The target is a type II toxin-antitoxin system MqsR family toxin from Pseudomonas.

Target sequence: MRSKKAAKTNVKYTPSYDLSELQKLVAKDPDNSFTGTALKTIAEAGLSFDAAVELVSLIEPINFYKSMPCDDDSGWYQDVYTVPYYDTVMYIKFTNYPHGKVVISFKER

Starting minibinder: QELTEEEQEELAEDKAAVNSEAGPGSPQFRKFRRRLLRTIKKIKDPEARAKYLRLARKASTVRRVPFLRHFARRYAQ

Folding the sequences together gives this model.
């Protein structure tokens, strides 16, 4: 059946959130801005927490990849950025969910 | 993957340095900043080159410089 909720299947190629505002939120309260999954993948990539916070501050609009609905019926979008990381690419996902953890994925590909 | 052994060694050194808080006066900072500037010189797109030059001037710790170099390599040939 093709009757999907538009938010869940409706990939956008423009950001849902202002990157500079997300970066300000992370800089203001970094300890409360990352999910457990993001923290785990940061450690697996060999980054200190402070280095990960620095990497977030360096993301640029040109790194934007796509925006897609979260898979939880919330109606919120997540913005995906691809950031070079030595011989790999880091996929960093943001949302602006009310719980305050704006960095929800920090996966190395 | 078209990295030479020398380039692989430089990337490994960059990765080891991303956790460093060494500042502008340190030999480590000067080393990594020189590498960044060399990479930026290879950028043909004048807008990208000017952007990365501005970012390189603003970098205050070693930690940021290896990240900038990896971003800049996307535009360098």
């Amino acid at each position: 059946m093709r009757s999907k909720k538009a938010a869940k299947t409706n990939v956008k190629y423009t950001p849902s959130y202002d990157l500079s505002e997300l970066q300000k939120l992370v800089a203001k309260d970094p300890d409360n801005s990352f999910t457990g999954t993001a923290l785990k993948t940061i450690a697996e990539a060999g980054l200190s927490f402070d280095a990960a916070v620095e990497l977030v501050s360096l993301i640029e609009p040109i790194n934007f990849y796509k925006s897609m609905p979260c898979d939880d019926d919330s109606g919120w979008y997540q913005d995906v950025y691809t950031v070079p990381y030595y011989d790999t690419v880091m996929y960093i996902k943001f949302t602006n969910y009310p719980h305050g953890k704006v960095v929800i994925s920090f996966k190395e590909r | 993957q078209e990295l030479t052994e020398e380039e692989q060694e430089e990337l490994a050194e960059d990765k080891a340095a991303v956790n460093s808080e060494a500042g502008p006066g340190s030999p480590q900072f000067r080393k990594f900043r020189r590498r960044l500037l060399r990479t930026i010189k290879k950028i043909k797109d004048p807008e990208a080159r000017a952007k990365y030059l501005r970012l390189a001037r603003k970098a205050s710790t070693v930690r940021r410089v290896p990240f900038l170099r990896h971003f800049a390599r996307r535009y360098a040939q």

Every structure and effect described here comes from computational prediction, and no binding was measured.

Q: What happens when the binder's fourth helix takes F67R and H70W together?

A: The variant ranks worse, and the starting design remains the running best. F67 lay against the target's L55 and L58, and H70 against its Y86, but the variant cannot be placed reliably. A charge among leucines or a bulky tryptophan could each be responsible.

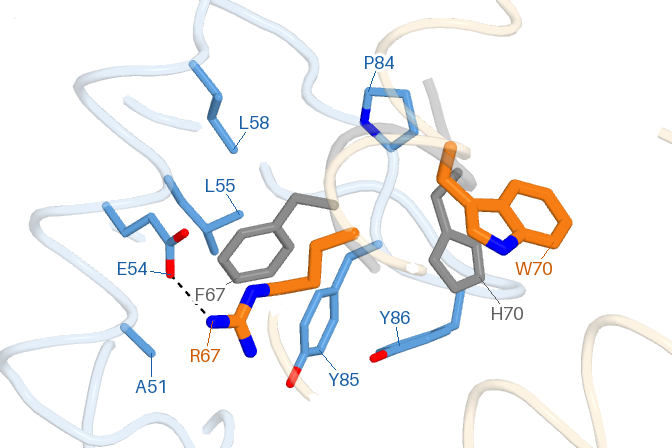
F67R and H70W near target L55, L58 and Y86, with old side chains gray, new ones orange and target residues blue. Only one of the repeated predictions is pictured each time, with dashes for its possible hydrogen bonds; the discussion ignores those that don't recur across predictions.

Q: How does the binder fare with K15I in helix 1 and R64Y in helix 4?

A: Predicted binding is reduced, so both changes are dropped. K15 rested against the target's Y85 and Y86, while R64 formed a salt bridge with its E54 and a hydrogen bond to S57. Removing positive charge beside an acidic surface may hurt, but the new binding mode is too uncertain to tell.

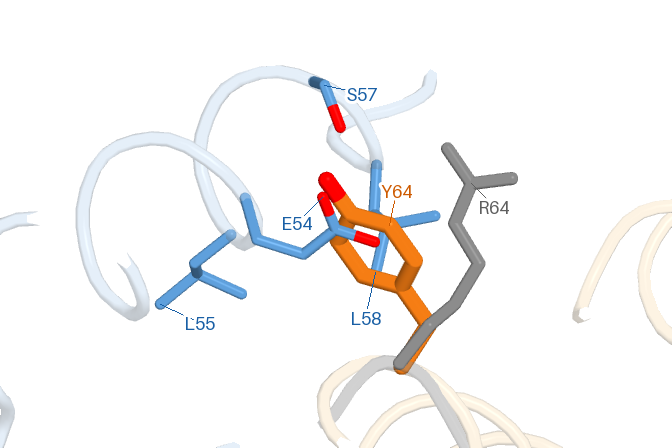
R64Y, overlaid on the earlier pose, near target E54, L55, S57 and L58.

Q: What about K15A paired with R63H in helix 4?

A: This pair also ranks worse and is discarded. Alanine lacks the long chain that K15 laid against the target's tyrosines, and histidine gives up most of the charge R63 held near target D50 and E54. With no dependable model of the complex, neither change can be singled out.

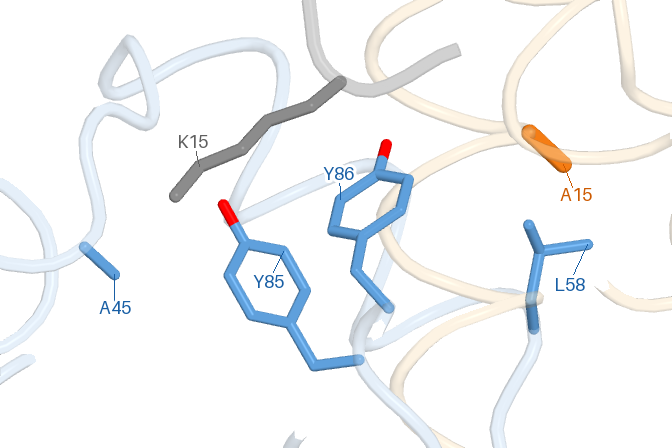
K15A, overlaid on the earlier pose, near target Y85 and Y86.

Q: What comes of L11W in helix 1 with L68I in helix 4?

A: Predicted binding is reduced, and the starting design stays. L11 touched the target's Y86 and L68 its L58. Both replacements are hydrophobic but differently shaped, which might disturb the fit, although the variant's position on the target is unresolved.

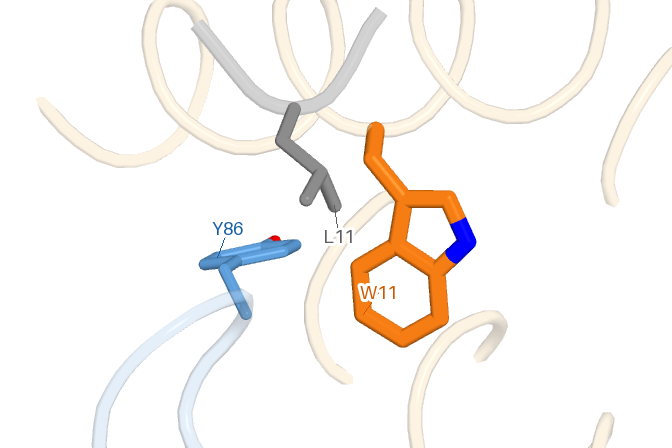
L11W beside target Y86.

Q: What does R74H, late in helix 4, do alone?

A: It ranks worse and is set aside. R74 leaned on the target's P84, which the shorter histidine may reach less easily in this design. The prediction offers no trustworthy arrangement in which to check that.

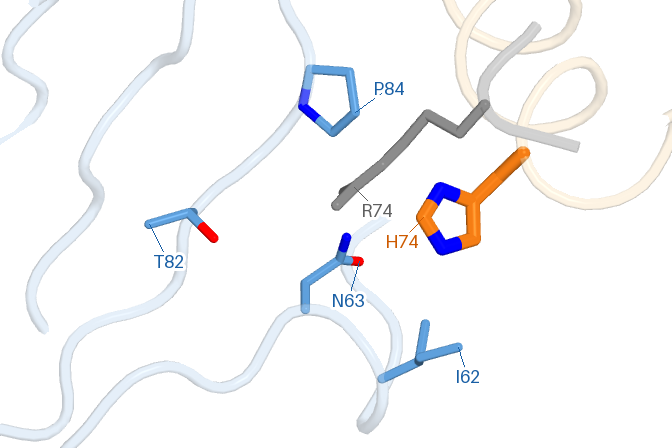
R74H near target I62 and P84.

Q: What is the effect of P66V, within helix 4?

A: Predicted binding is improved, and this becomes the running best. Proline and valine both only graze the target's Y86. Elsewhere, binder N19 gains contact with target L47, while R63 loses its contact with target E54 and R64 its hydrogen bond to S57. These shifts do not clearly explain the gain. Valine may steady the helix by supplying the backbone NH that proline lacks while keeping some bulk.

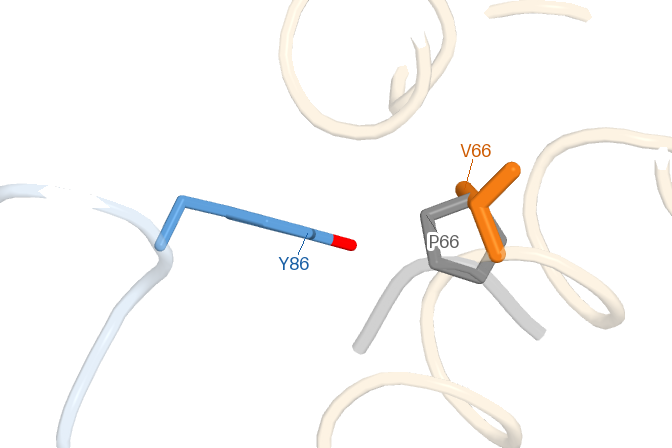
P66V beside target Y86.

Q: With V66 in place, what do F67L and R74H do together?

A: The variant ranks better, and both changes join the running best. F67 spanned the target's A51, E54, L55 and L58, whereas L67 touches only A51. R74, which had come to lie against target I62, gives way to a histidine with no stable partner. Binder R63 regains target E54, but R64 loses its salt bridge there. A smaller residue at 67 may let the helix sit more comfortably. R74H alone ranked worse, but on a different background, so the credit cannot be divided.

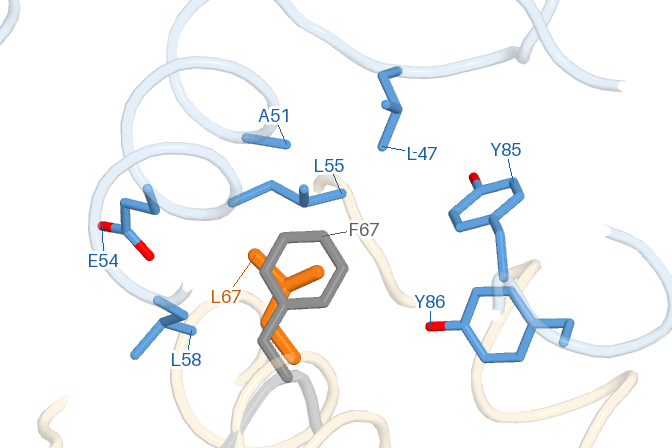
F67L among target A51, E54, L55 and L58.

Q: How does the binder's loop after helix 1 respond to N19H?

A: Predicted binding is greatly reduced, so N19 stays. Its small amide made hydrogen bonds to the backbone of target G46 and S48 and to the S48 side chain. Histidine still touches L47 and S48, but keeps only the bond to the S48 backbone, and neighboring binder V18 loses target L47. The ring probably cannot match the geometry this target loop offers an amide.

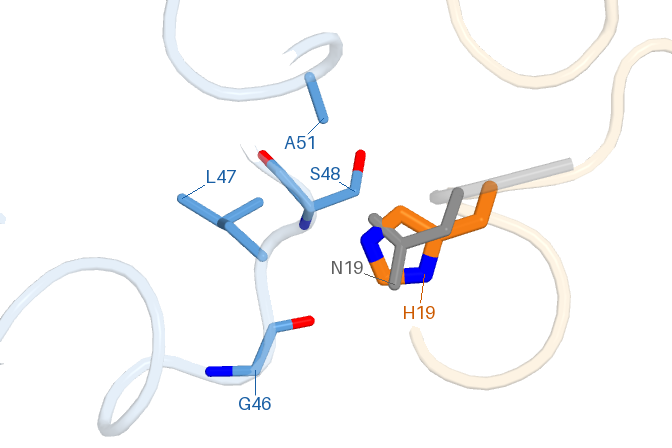
N19H beside target G46, L47 and S48.

Q: And L67Y, in the middle of helix 4?

A: It ranks far worse, and leucine is kept. Tyrosine touches more than leucine did, reaching target E54, L55 and L58 and hydrogen bonding to the backbone of A51. Meanwhile, binder N19 loses its close fit against target L47 and S48, and binder L68 loses target L58. The large ring and its hydroxyl may wedge the surfaces apart, so extra contacts at one position can come at a cost to others.

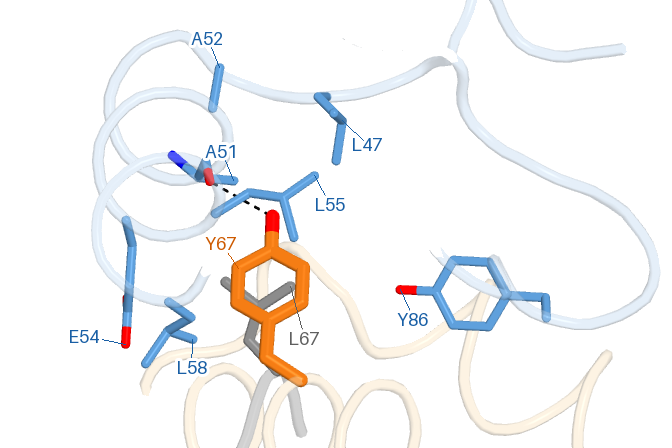
L67Y among target A51, E54, L55 and L58.

Q: What follows from Y75K, near the binder's C-terminus?

A: Predicted binding is essentially unchanged, and the running best keeps Y75. The tyrosine lay against target E60 and donated a hydrogen bond to it. Lysine forms a salt bridge there instead, and binder K15 gains one with target D87. Either kind of polar partner seems to satisfy E60.

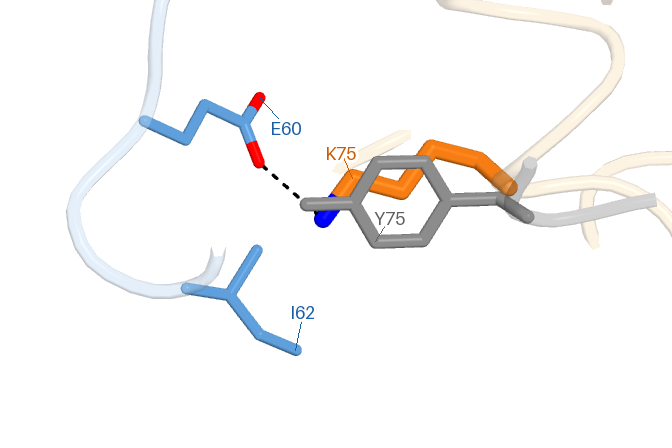
Y75K near target E60 and I62.

Q: What if position 67 becomes alanine, through L67A?

A: The variant ranks about the same and is not carried forward. Leucine's contact with target A51 disappears, alanine only brushes E54, L55 and L58, and binder K15 again pairs with target D87. Set beside the tyrosine result, this suggests that avoiding crowding matters more here than filling space.

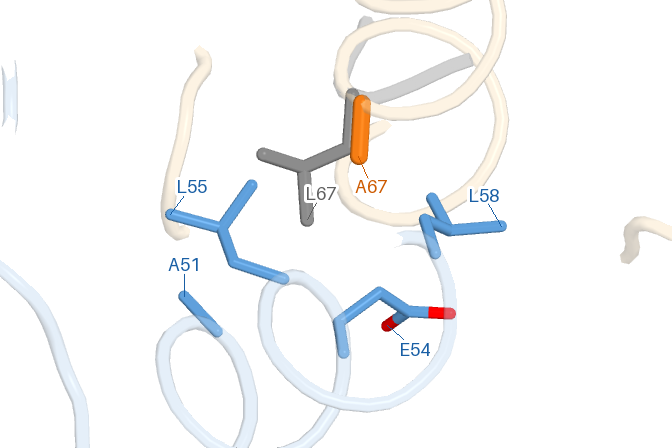
L67A near target A51, E54, L55 and L58.

Q: How do R64K and V66A, both in helix 4, fare as a pair?

A: They rank far worse, and neither is retained. R64 only skimmed target E54, S57 and L58, whereas K64 settles against E54. A66 makes a backbone hydrogen bond to target Y86, which V66 scarcely reached, and binder V18 also gains contact with Y86. These apparent gains leave the large drop unexplained.

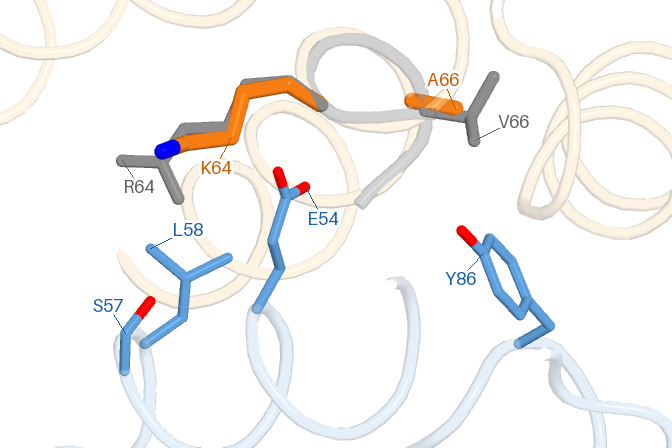
R64K and V66A near target E54, S57, L58 and Y86.

Q: What does R63Y do at the start of helix 4?

A: It ranks better and becomes the running best. Tyrosine covers the same target residues as arginine, D50, A51 and E54, but gives up the salt bridge to E54. Binder R64 takes over that bridge, and L67 also gains contact with E54. A broad ring may suit this stretch of target helix while a neighbor handles the charge.

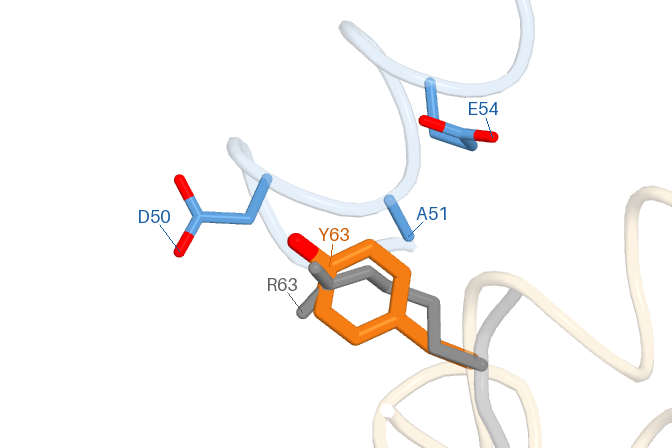
R63Y against target D50, A51 and E54.

Q: What happens with K51N in the binder's third helix?

A: Predicted binding is about unchanged, so K51 remains. Its salt bridge with target E60 vanishes, and asparagine finds no lasting partner, while binder F71 picks up target I59. The bridge appears dispensable, perhaps because exposed ion pairs gain little in competition with water.

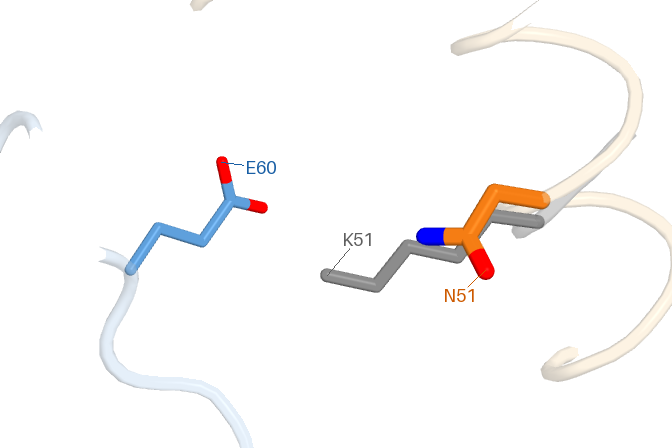
K51N near target E60.

Q: What does V66A do by itself?

A: Predicted binding is sharply reduced, and valine stays. V66 hardly met target Y86, yet with alanine the complex can no longer be modelled with confidence. This change could also account for the drop when it accompanied R64K. Alanine forms helices readily, so valine's advantage probably involves its bulk, perhaps supporting the binder's own fold.

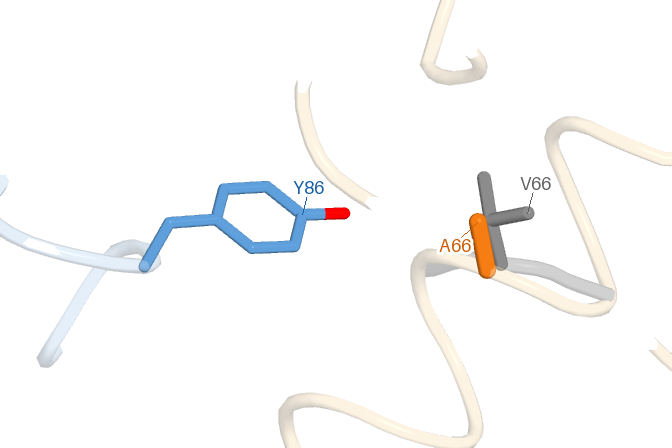
V66A beside target Y86.

Q: How does helix 1 take K15R?

A: The variant ranks level with the running best, which keeps lysine. K15 lay along target Y85 and Y86 and formed a salt bridge with E108. Arginine retains Y86 and the bridge but loses Y85, while binder L67 and F71 gain target L55 and I59, respectively. Either long, positive side chain seems to serve.

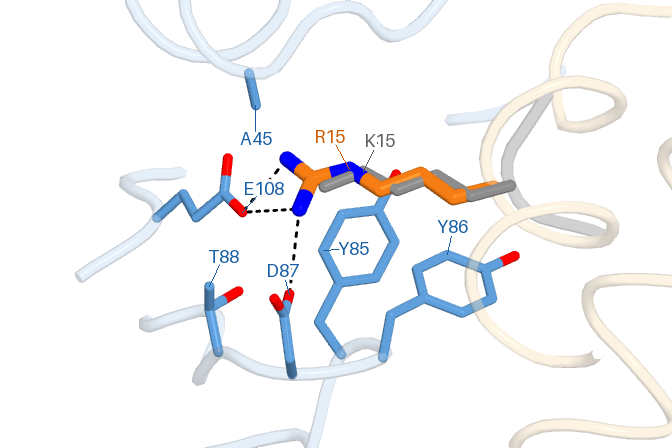
K15R near target Y85, Y86 and E108.

Q: What about Y63L?

A: It ranks worse, so tyrosine is retained. The ring covered target D50, A51 and E54, but leucine reaches only E54, and binder K15 loses its bridge to target E108. Arginine also covered that whole stretch, suggesting that reach matters here and that hydrophobic character alone is not enough.

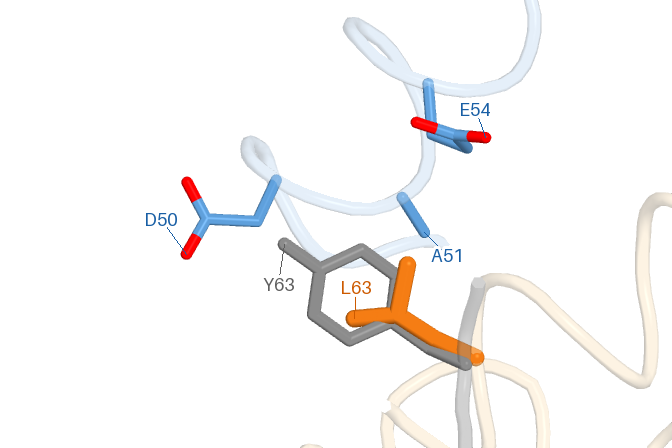
Y63L near target D50, A51 and E54.

Q: What is the result of L68S in helix 4?

A: It ranks far worse and is discarded. L68 was only in light contact with target L58, but the serine variant has no reliably predicted placement. That light contact hardly explains so large an effect. A small polar residue may weaken the helix or its fit against the rest of the binder.

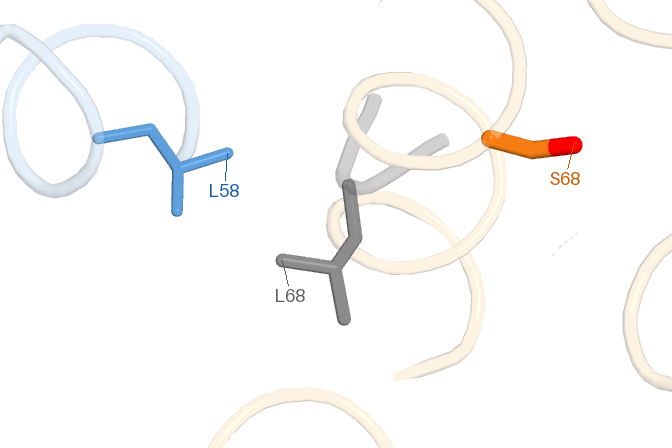
L68S, overlaid on the earlier pose, near target L58.

Q: What does H70N do, further along the same helix?

A: Predicted binding is greatly improved, and the variant becomes the running best. Histidine touched target P84, Y85 and Y86 and hydrogen bonded to the P84 backbone. Asparagine keeps that bond, stays against both tyrosines and adds a bond to the Y86 backbone. Binder R73 now bonds to the Y86 backbone too, while V18 gains target Y86 and L67 gains target L55. A compact amide, able both to donate and to accept hydrogen bonds, probably matches this exposed backbone and lets its neighbors draw closer.

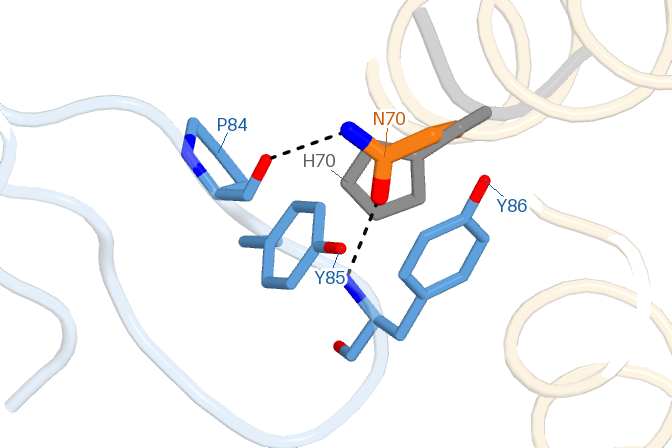
H70N against target P84, Y85 and Y86.

The best design overall carries R63Y, P66V, F67L, H70N and R74H. It ranks far better than the start, and its interface is predicted with confidence.

Final sequence: QELTEEEQEELAEDKAAVNSEAGPGSPQFRKFRRRLLRTIKKIKDPEARAKYLRLARKASTVYRVVLLRNFARHYAQ

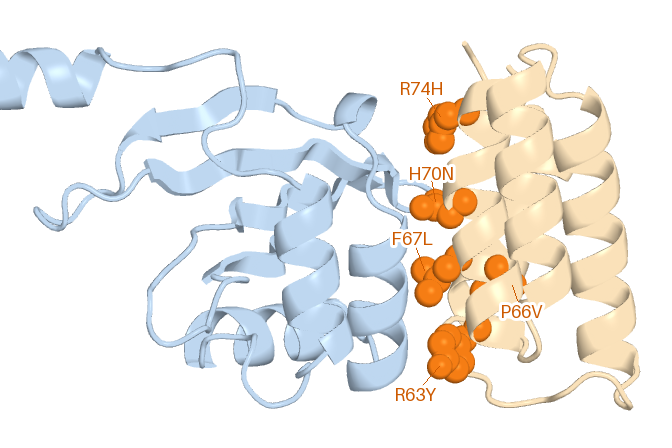
The whole final complex, with the target pale blue, the binder pale orange and side chains that differ from the start as orange spheres.

The predictions favor a binder that meets two target loops with small amides: N19 at target G46 to S48, and N70 at the backbone of target P84 and Y86. Binder L11, D14, K15 and V18 gather around target Y86, with lysine or arginine at 15 reaching target E108.

Along the target's helix, they favor tyrosine at binder position 63 over target D50, A51 and E54, with R64 beside it to pair with E54. Leucine or alanine suits binder position 67, while L68 and F71 meet the hydrophobic patch around target L58. The contacts to target E60 are more forgiving, tolerating asparagine at binder position 51 or lysine at 75.

The predictions disfavor histidine at binder positions 19 and 70, tyrosine at 67 and leucine at 63. They also warn against shrinking V66 to alanine or L68 to serine, since both appear to matter far more than their light contact with the target suggests.